# An antibody Fv against a GIY-YIG nuclease family protein

A glutamate on one strand of the target, a GIY-YIG nuclease family protein from Bacteroidota, meets an arginine of the starting antibody in a salt bridge. Around this pair, the site spreads across strands, helices and loops. Every structure and binding outcome described here comes from computation, not experiment.

Target: MRRSCPNGIPSGKTVDCHRSGSSNFLLLPYYTYILKSLKDGGYYFGHTKNLDIRLKQHNAGKVRSTKSRIPFVVHYVEEFSSKTEAAKREYFFKQIDGYHFLKSSGII

Starting Fv: VH: EVQLVESGGGLVQPGKSLKLSCEASGFTFKYAPMHWVRQAPGRGLESVAYINGVTGYTKYADAVKGRFTVSRDNAKNLLFLQMNILKSEDTAMYYCARFTSDPSYWGQGTMVTVSS VL: DIQMTQSPSSLPASLGDRVTINCQASQDIGNTLNWYQQKPGKAPKLLIYYASNLQDGVPSRFSGSGSGRDSSFTISSLESEDIGSYYCQQRLKAPYTFGPGTKLEIK

H: and L: mark the antibody's heavy and light chains, and residues without a prefix belong to the target. Numbering runs sequentially along each chain, so the pair above is Glu79 and H:Arg98. Each design is built on, and compared with, the baseline, the best design so far.

## CDR-H1 and CDR-H2

The binder carrying H:Lys30Val + H:Tyr31Asp + L:Leu92Val is computed to bind less favorably than the baseline. In CDR-H1, H:Tyr31 lies against the target's Tyr31, Leu51 and Val77 and hydrogen-bonds to Asp52. The aspartate, poorly suited to that greasy, acid-edged patch, instead pairs with Arg89 in a different pose. Neither valine makes substantial contact.

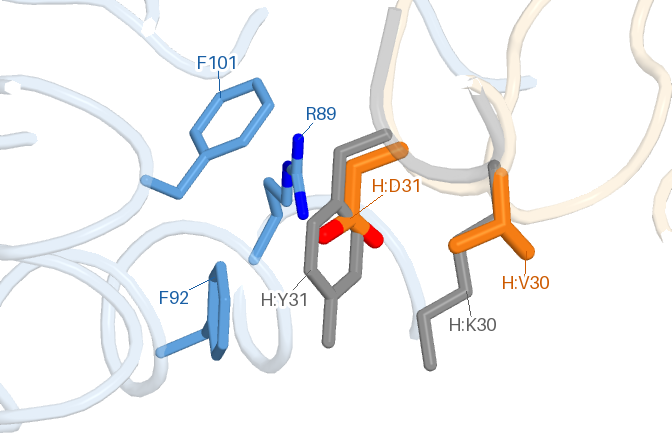
H:Tyr31Asp and H:Lys30Val near Arg89, Phe92 and Phe101, with the old binder laid onto the new pose, old side chains gray, new ones orange and target residues blue. Each close-up shows one of several predicted models, with close polar atoms joined by dashes; the text follows the consensus of the predictions, so the two can differ.

The predicted affinity of the H:Tyr31Lys + L:Leu92Tyr variant comes out far behind, and no reliable pose emerges. Lysine could complement Asp52 but lacks a ring to cover the hydrophobic patch. The added bulk in CDR-L3, where L:Leu92 only grazes Arg89, may also contribute.

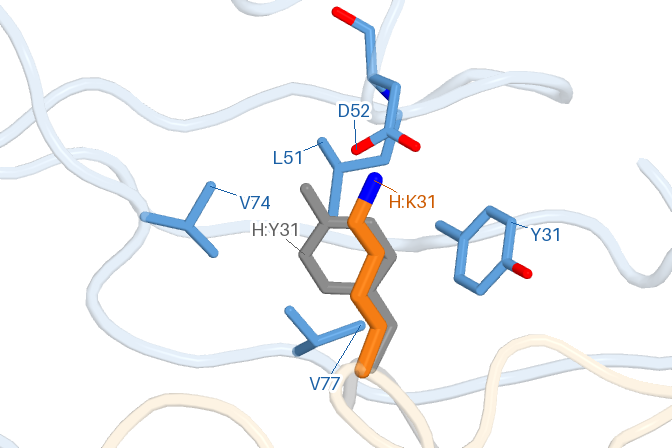
H:Tyr31Lys laid onto the earlier pose, beside the target's Tyr31, Leu51, Asp52, Val74 and Val77.

After H:Tyr57Ser, the binder is predicted to bind far more loosely, and its placement becomes uncertain. This CDR-H2 tyrosine rests on Ser105 and Ile107 and hydrogen-bonds to the Ser105 backbone. Serine keeps a hydroxyl, but presumably lacks the reach and surface to do the same.

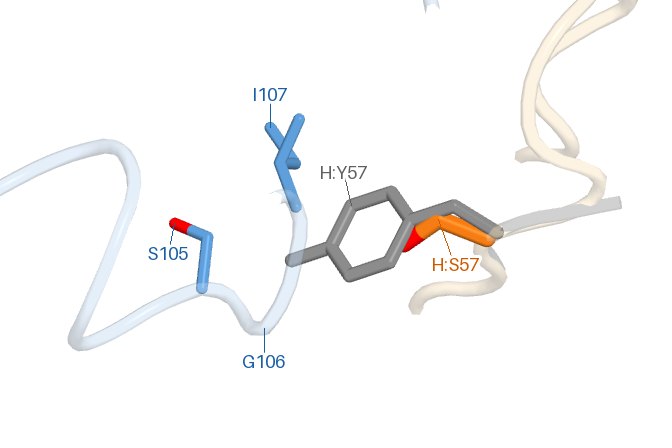
H:Tyr57Ser laid onto the earlier pose, beside Ser105, Gly106 and Ile107.

## The Arg89 helix and the Tyr76 strand

The binder carrying L:Thr32Phe is computed to bind more favorably and becomes the baseline. The CDR-L1 threonine has no lasting contact, whereas phenylalanine reaches Arg89 and Phe92, plausibly because a flat ring suits both arginine and aromatic neighbors. The pose shifts, bringing H:Pro33 against Glu78 and L:Tyr49 against Thr84, while L:Tyr50 leaves Glu85.

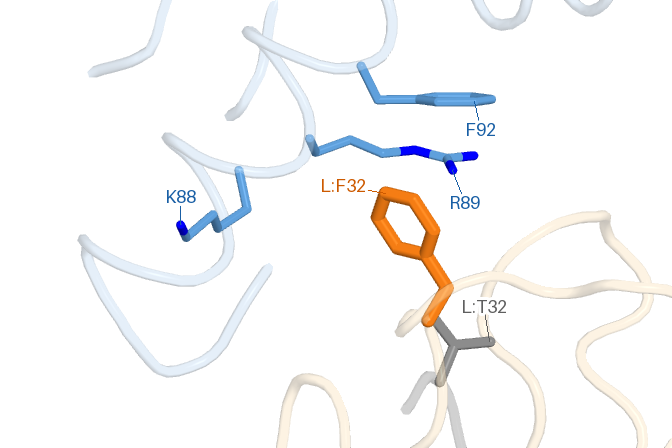
L:Thr32Phe with Lys88, Arg89 and Phe92.

The modelled affinity of the H:Asn52Asp + L:Tyr96Phe variant falls far behind, with no dependable pose. H:Asn52 touches Tyr76 and hydrogen-bonds to the Val77 backbone, while L:Tyr96 hydrogen-bonds to Glu78. Both mutations remove a hydrogen-bond donor, and the aspartate adds negative charge beside an acidic strand, so either could be responsible.

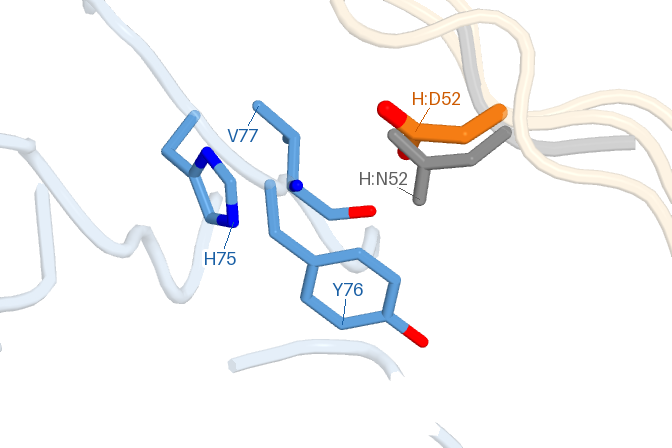
H:Asn52Asp laid onto the earlier pose, beside His75, Tyr76 and Val77.

After H:Pro103Met + L:Phe32Asn + L:Leu92Asn, the binder is expected to bind much more weakly. L:Asn32 only brushes Arg89 and Phe101. L:Leu92 gives up Phe92 and its backbone hydrogen bond to Arg89, with the asparagine bonding to Ser105 in a shifted pose. H:103 makes no lasting contact either way, so lost nonpolar cover on the helix is a plausible cause.

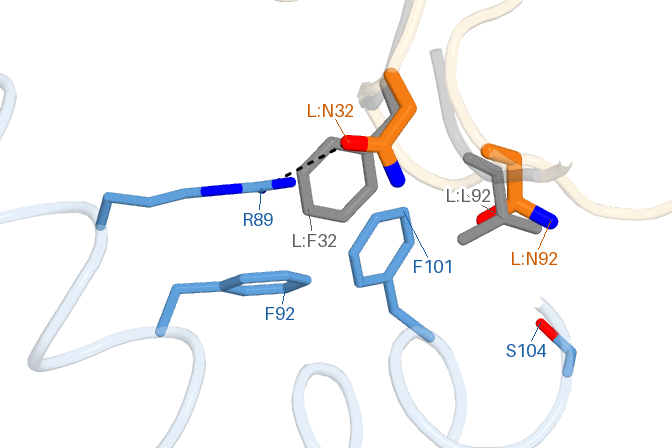
L:Leu92Asn and L:Phe32Asn near Arg89, Phe92, Phe101 and Ser104, with the old binder laid onto the new pose.

The binder carrying H:Pro33Tyr + H:Tyr57Asn + L:Tyr49His is computed to bind far less favorably and finds no trustworthy pose. Tyrosine may crowd Glu78 and Glu79, where the compact proline fits. The design also removes the H:Tyr57 ring from Tyr76, Ser105 and Ile107, and shrinks the framework residue that meets Ser82, Thr84 and Glu85.

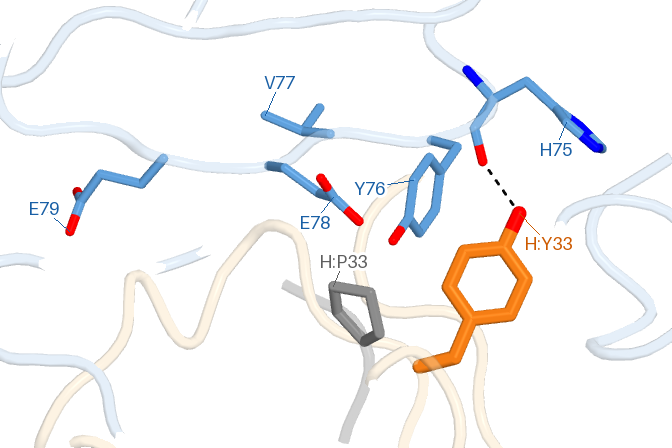
H:Pro33Tyr beside the target stretch from His75 to Glu79.

The predicted affinity of the H:Tyr57Met + L:Tyr49Lys + L:Asp56Ser variant comes out behind. As the pose shifts, methionine retains Ile107 but not Tyr76 or Ser105. L:Lys49 forms a salt bridge with Glu85 but loses Ser82 and Thr84, and L:56 has no stable contact before or after. The new charge pair apparently does not offset the lost ring contacts.

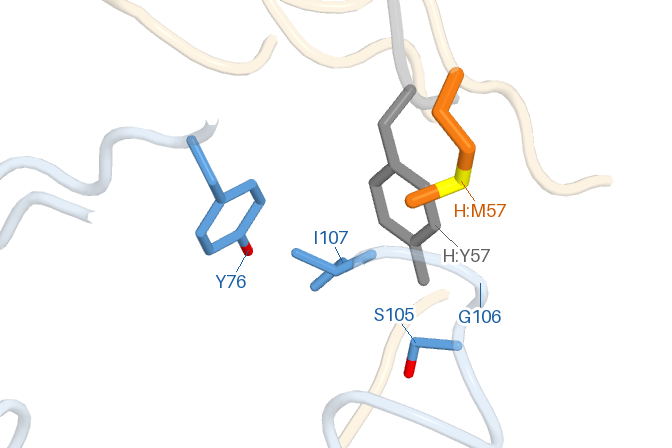
H:Tyr57Met with Tyr76, Ser105, Gly106 and Ile107.

## The Leu51 patch and the acidic strand

After H:Tyr31Trp + L:Ser52Asp + L:Arg91Tyr, the binder is predicted to bind more tightly, and this design becomes the baseline. Tryptophan keeps the target's Tyr31, Leu51, Asp52 and Val74 and adds Val77, though the hydrogen bond to Asp52 lapses. In CDR-L3, L:Tyr91 stays against Phe80 and trades the arginine's hydrogen bond to the Glu79 backbone for one to Glu85. L:52 remains out of contact, and L:Phe32 exchanges Phe92 for Phe80 and Lys88. Either new ring could account for the gain.

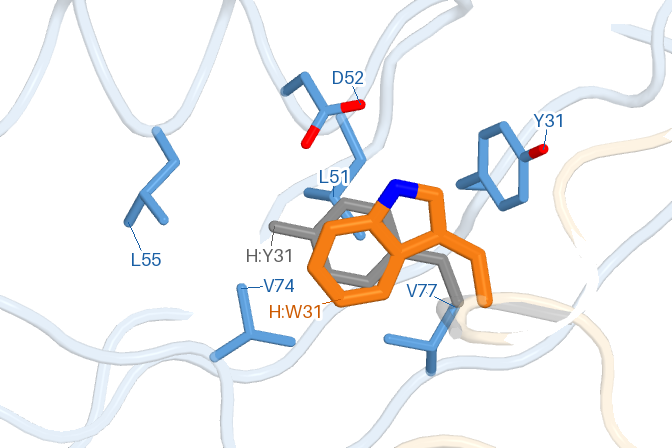
H:Tyr31Trp among the target's Tyr31, Leu51, Asp52, Leu55, Val74 and Val77.

The binder carrying H:Asp102Lys is computed to bind comparably to the baseline, which stays in place. This CDR-H3 aspartate has no persistent contact in the baseline, and lysine merely adds a touch on Ser81. Tolerance of a charge reversal suggests a peripheral position.

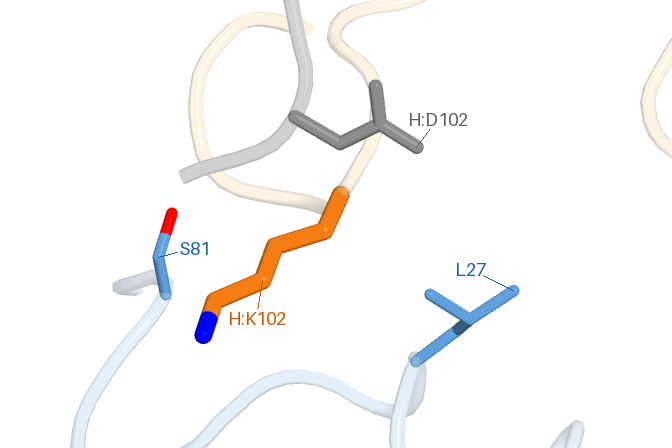
H:Asp102Lys with Leu27 and Ser81.

The expected affinity of the H:Pro33Asp + H:Asn52Met + H:Thr100His variant comes out far behind. H:Asp33 puts a negative charge close to Glu78, and H:Met52 abandons Tyr76 and the Val77 backbone for Ile107. H:His100 gains Glu78 and a backbone hydrogen bond with Phe80, but the shifted pose draws H:Trp31 off the target's Tyr31 and Asp52. Repulsion and lost strand contacts may both matter.

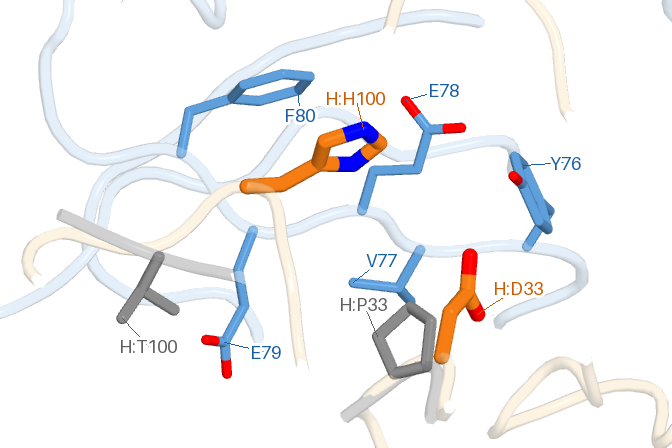
H:Thr100His and H:Pro33Asp along Tyr76 to Phe80, with the old binder laid onto the new pose.

After H:Gly26Phe + H:Ala32Leu, the binder is predicted to bind far more loosely. H:Phe26 finds no partner, while leucine presses against Val77, Glu78 and Glu79, where alanine only skims Glu79. The pose shifts, separating H:Trp31 from Val74 and H:Pro33 from Glu79. The leucine may act as a wedge, or losing glycine may distort the loop.

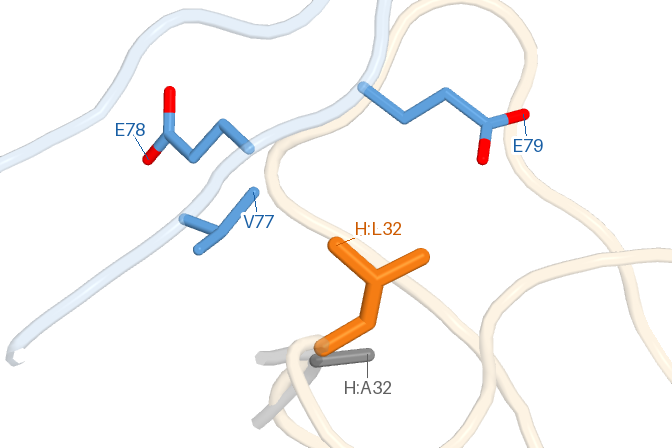
H:Ala32Leu against Val77, Glu78 and Glu79, with the old binder laid onto the new pose.

## Val77 and the third loops

The binder carrying H:Gly53Pro + L:Leu54Gln is computed to bind more favorably and becomes the baseline. Proline lays a small nonpolar ring against Val77, which glycine does not reach, and may stiffen CDR-H2. H:Trp31 hydrogen-bonds to Asp52 and H:Tyr57 to His75, while H:Val54 releases Val77 and H:Thr55 releases His75. L:54 has no contact in either form, making proline the likelier, though unproven, contributor.

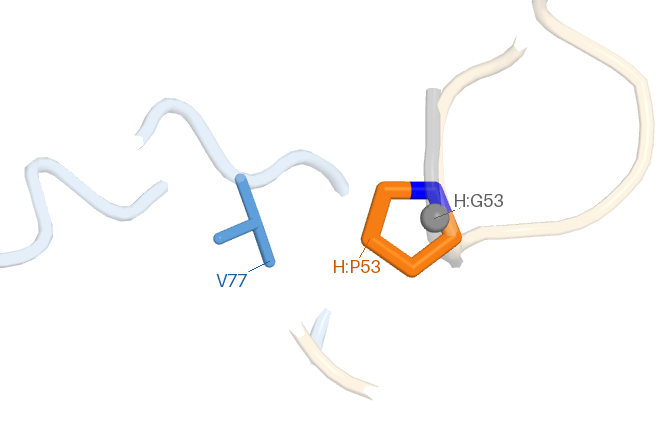
H:Gly53Pro beside Val77.

The predicted affinity of the H:Met34Phe + H:Asp102Lys variant comes out behind. Lysine touches Leu27 and Ser81, but H:Tyr50 loses its hydrogen bond to Tyr76. Because the lysine alone makes little difference on the previous baseline, suspicion falls on H:Phe34, which has no target contact and may disturb the antibody's core.

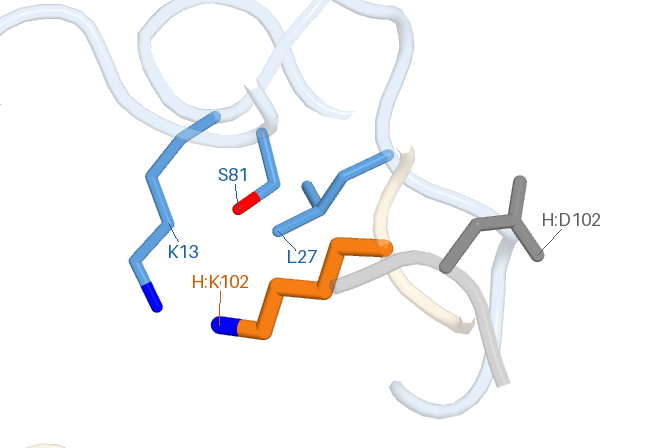
H:Asp102Lys with Lys13, Leu27 and Ser81.

After H:Thr100Ser + L:Gln55Asn + L:Tyr96Met, the binder is expected to bind more loosely. Where threonine simply leans on Glu79, serine gains hydrogen bonds to the Glu79 backbone and Ser81. However, L:55 and L:96 lose faint contacts with Lys13 and Glu78 respectively, and H:Tyr57 no longer lies against His75 and Tyr76. Extra hydrogen bonds do not guarantee a better prediction.

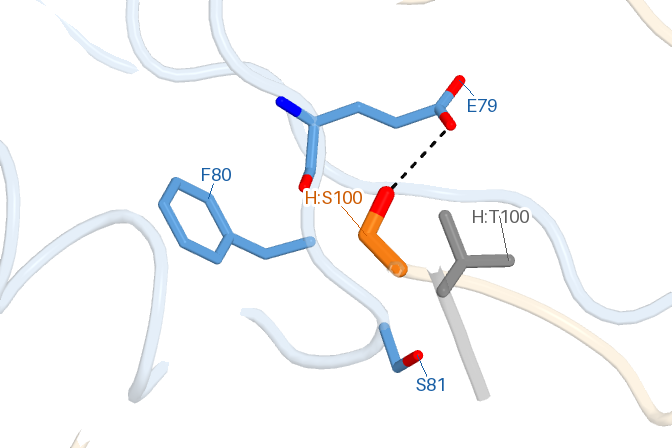
H:Thr100Ser with Glu79, Phe80 and Ser81.

The binder carrying H:Thr28Glu + L:Ala94Phe + L:Pro95Met is computed to bind about as well as the baseline, which is retained. L:Phe94 reaches Phe101, which alanine does not, but H:Glu28 approaches the like-charged Asp52. L:95 stays out of contact. An aromatic gain and an electrostatic penalty may cancel.

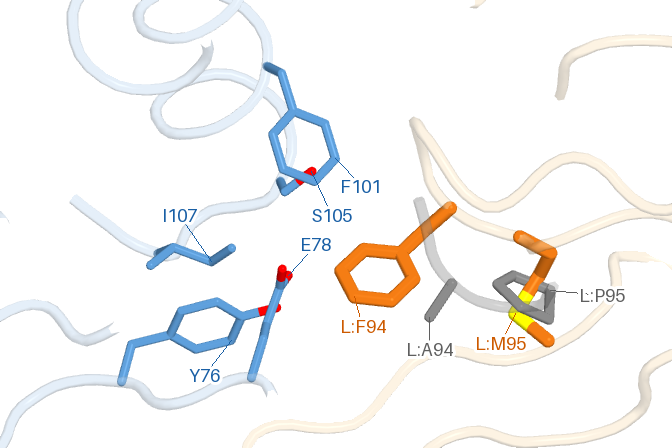
L:Ala94Phe and L:Pro95Met near Tyr76, Glu78, Phe101, Ser105 and Ile107.

## The whole interface

The best design carries H:Tyr31Trp + H:Gly53Pro + L:Thr32Phe + L:Ser52Asp + L:Leu54Gln + L:Arg91Tyr. It is predicted to bind far better than the starting Fv, through a confidently modelled interface.

Final Fv: VH: EVQLVESGGGLVQPGKSLKLSCEASGFTFKWAPMHWVRQAPGRGLESVAYINPVTGYTKYADAVKGRFTVSRDNAKNLLFLQMNILKSEDTAMYYCARFTSDPSYWGQGTMVTVSS VL: DIQMTQSPSSLPASLGDRVTINCQASQDIGNFLNWYQQKPGKAPKLLIYYADNQQDGVPSRFSGSGSGRDSSFTISSLESEDIGSYYCQQYLKAPYTFGPGTKLEIK

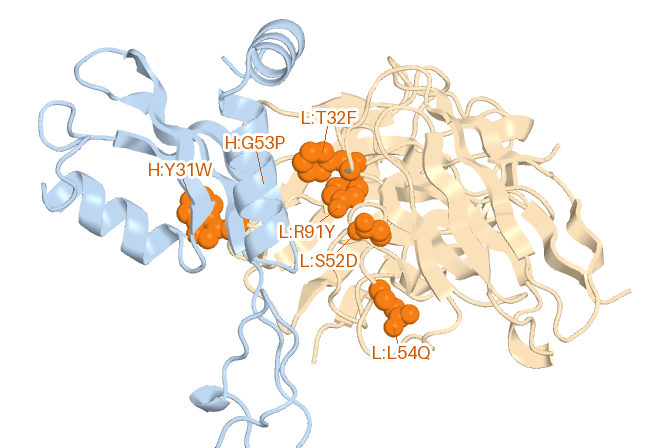
The final complex, with the target pale blue, the binder pale orange and side chains that differ from the start as orange spheres.

The predictions favor aromatic side chains at several points: tryptophan at H:31 over the Leu51 patch, tyrosine at H:57 against His75, Tyr76 and Ile107, phenylalanine at L:32 against Arg89, and tyrosine at L:91 between Phe80 and Glu85. Single mutations support only H:57 and L:32, and the rest is inferred from combinations.

Along the strand, the favored designs keep compact residues at H:32, H:33 and H:53, hydrogen bonds from H:Tyr50 and H:Asn52, and the salt bridge from H:Arg98 to Glu79. H:102 appears tolerant of either charge. The predictions argue against acidic side chains facing Asp52 or Glu78, added bulk at H:32 to H:34, and trading well-seated rings for small polar or charged groups.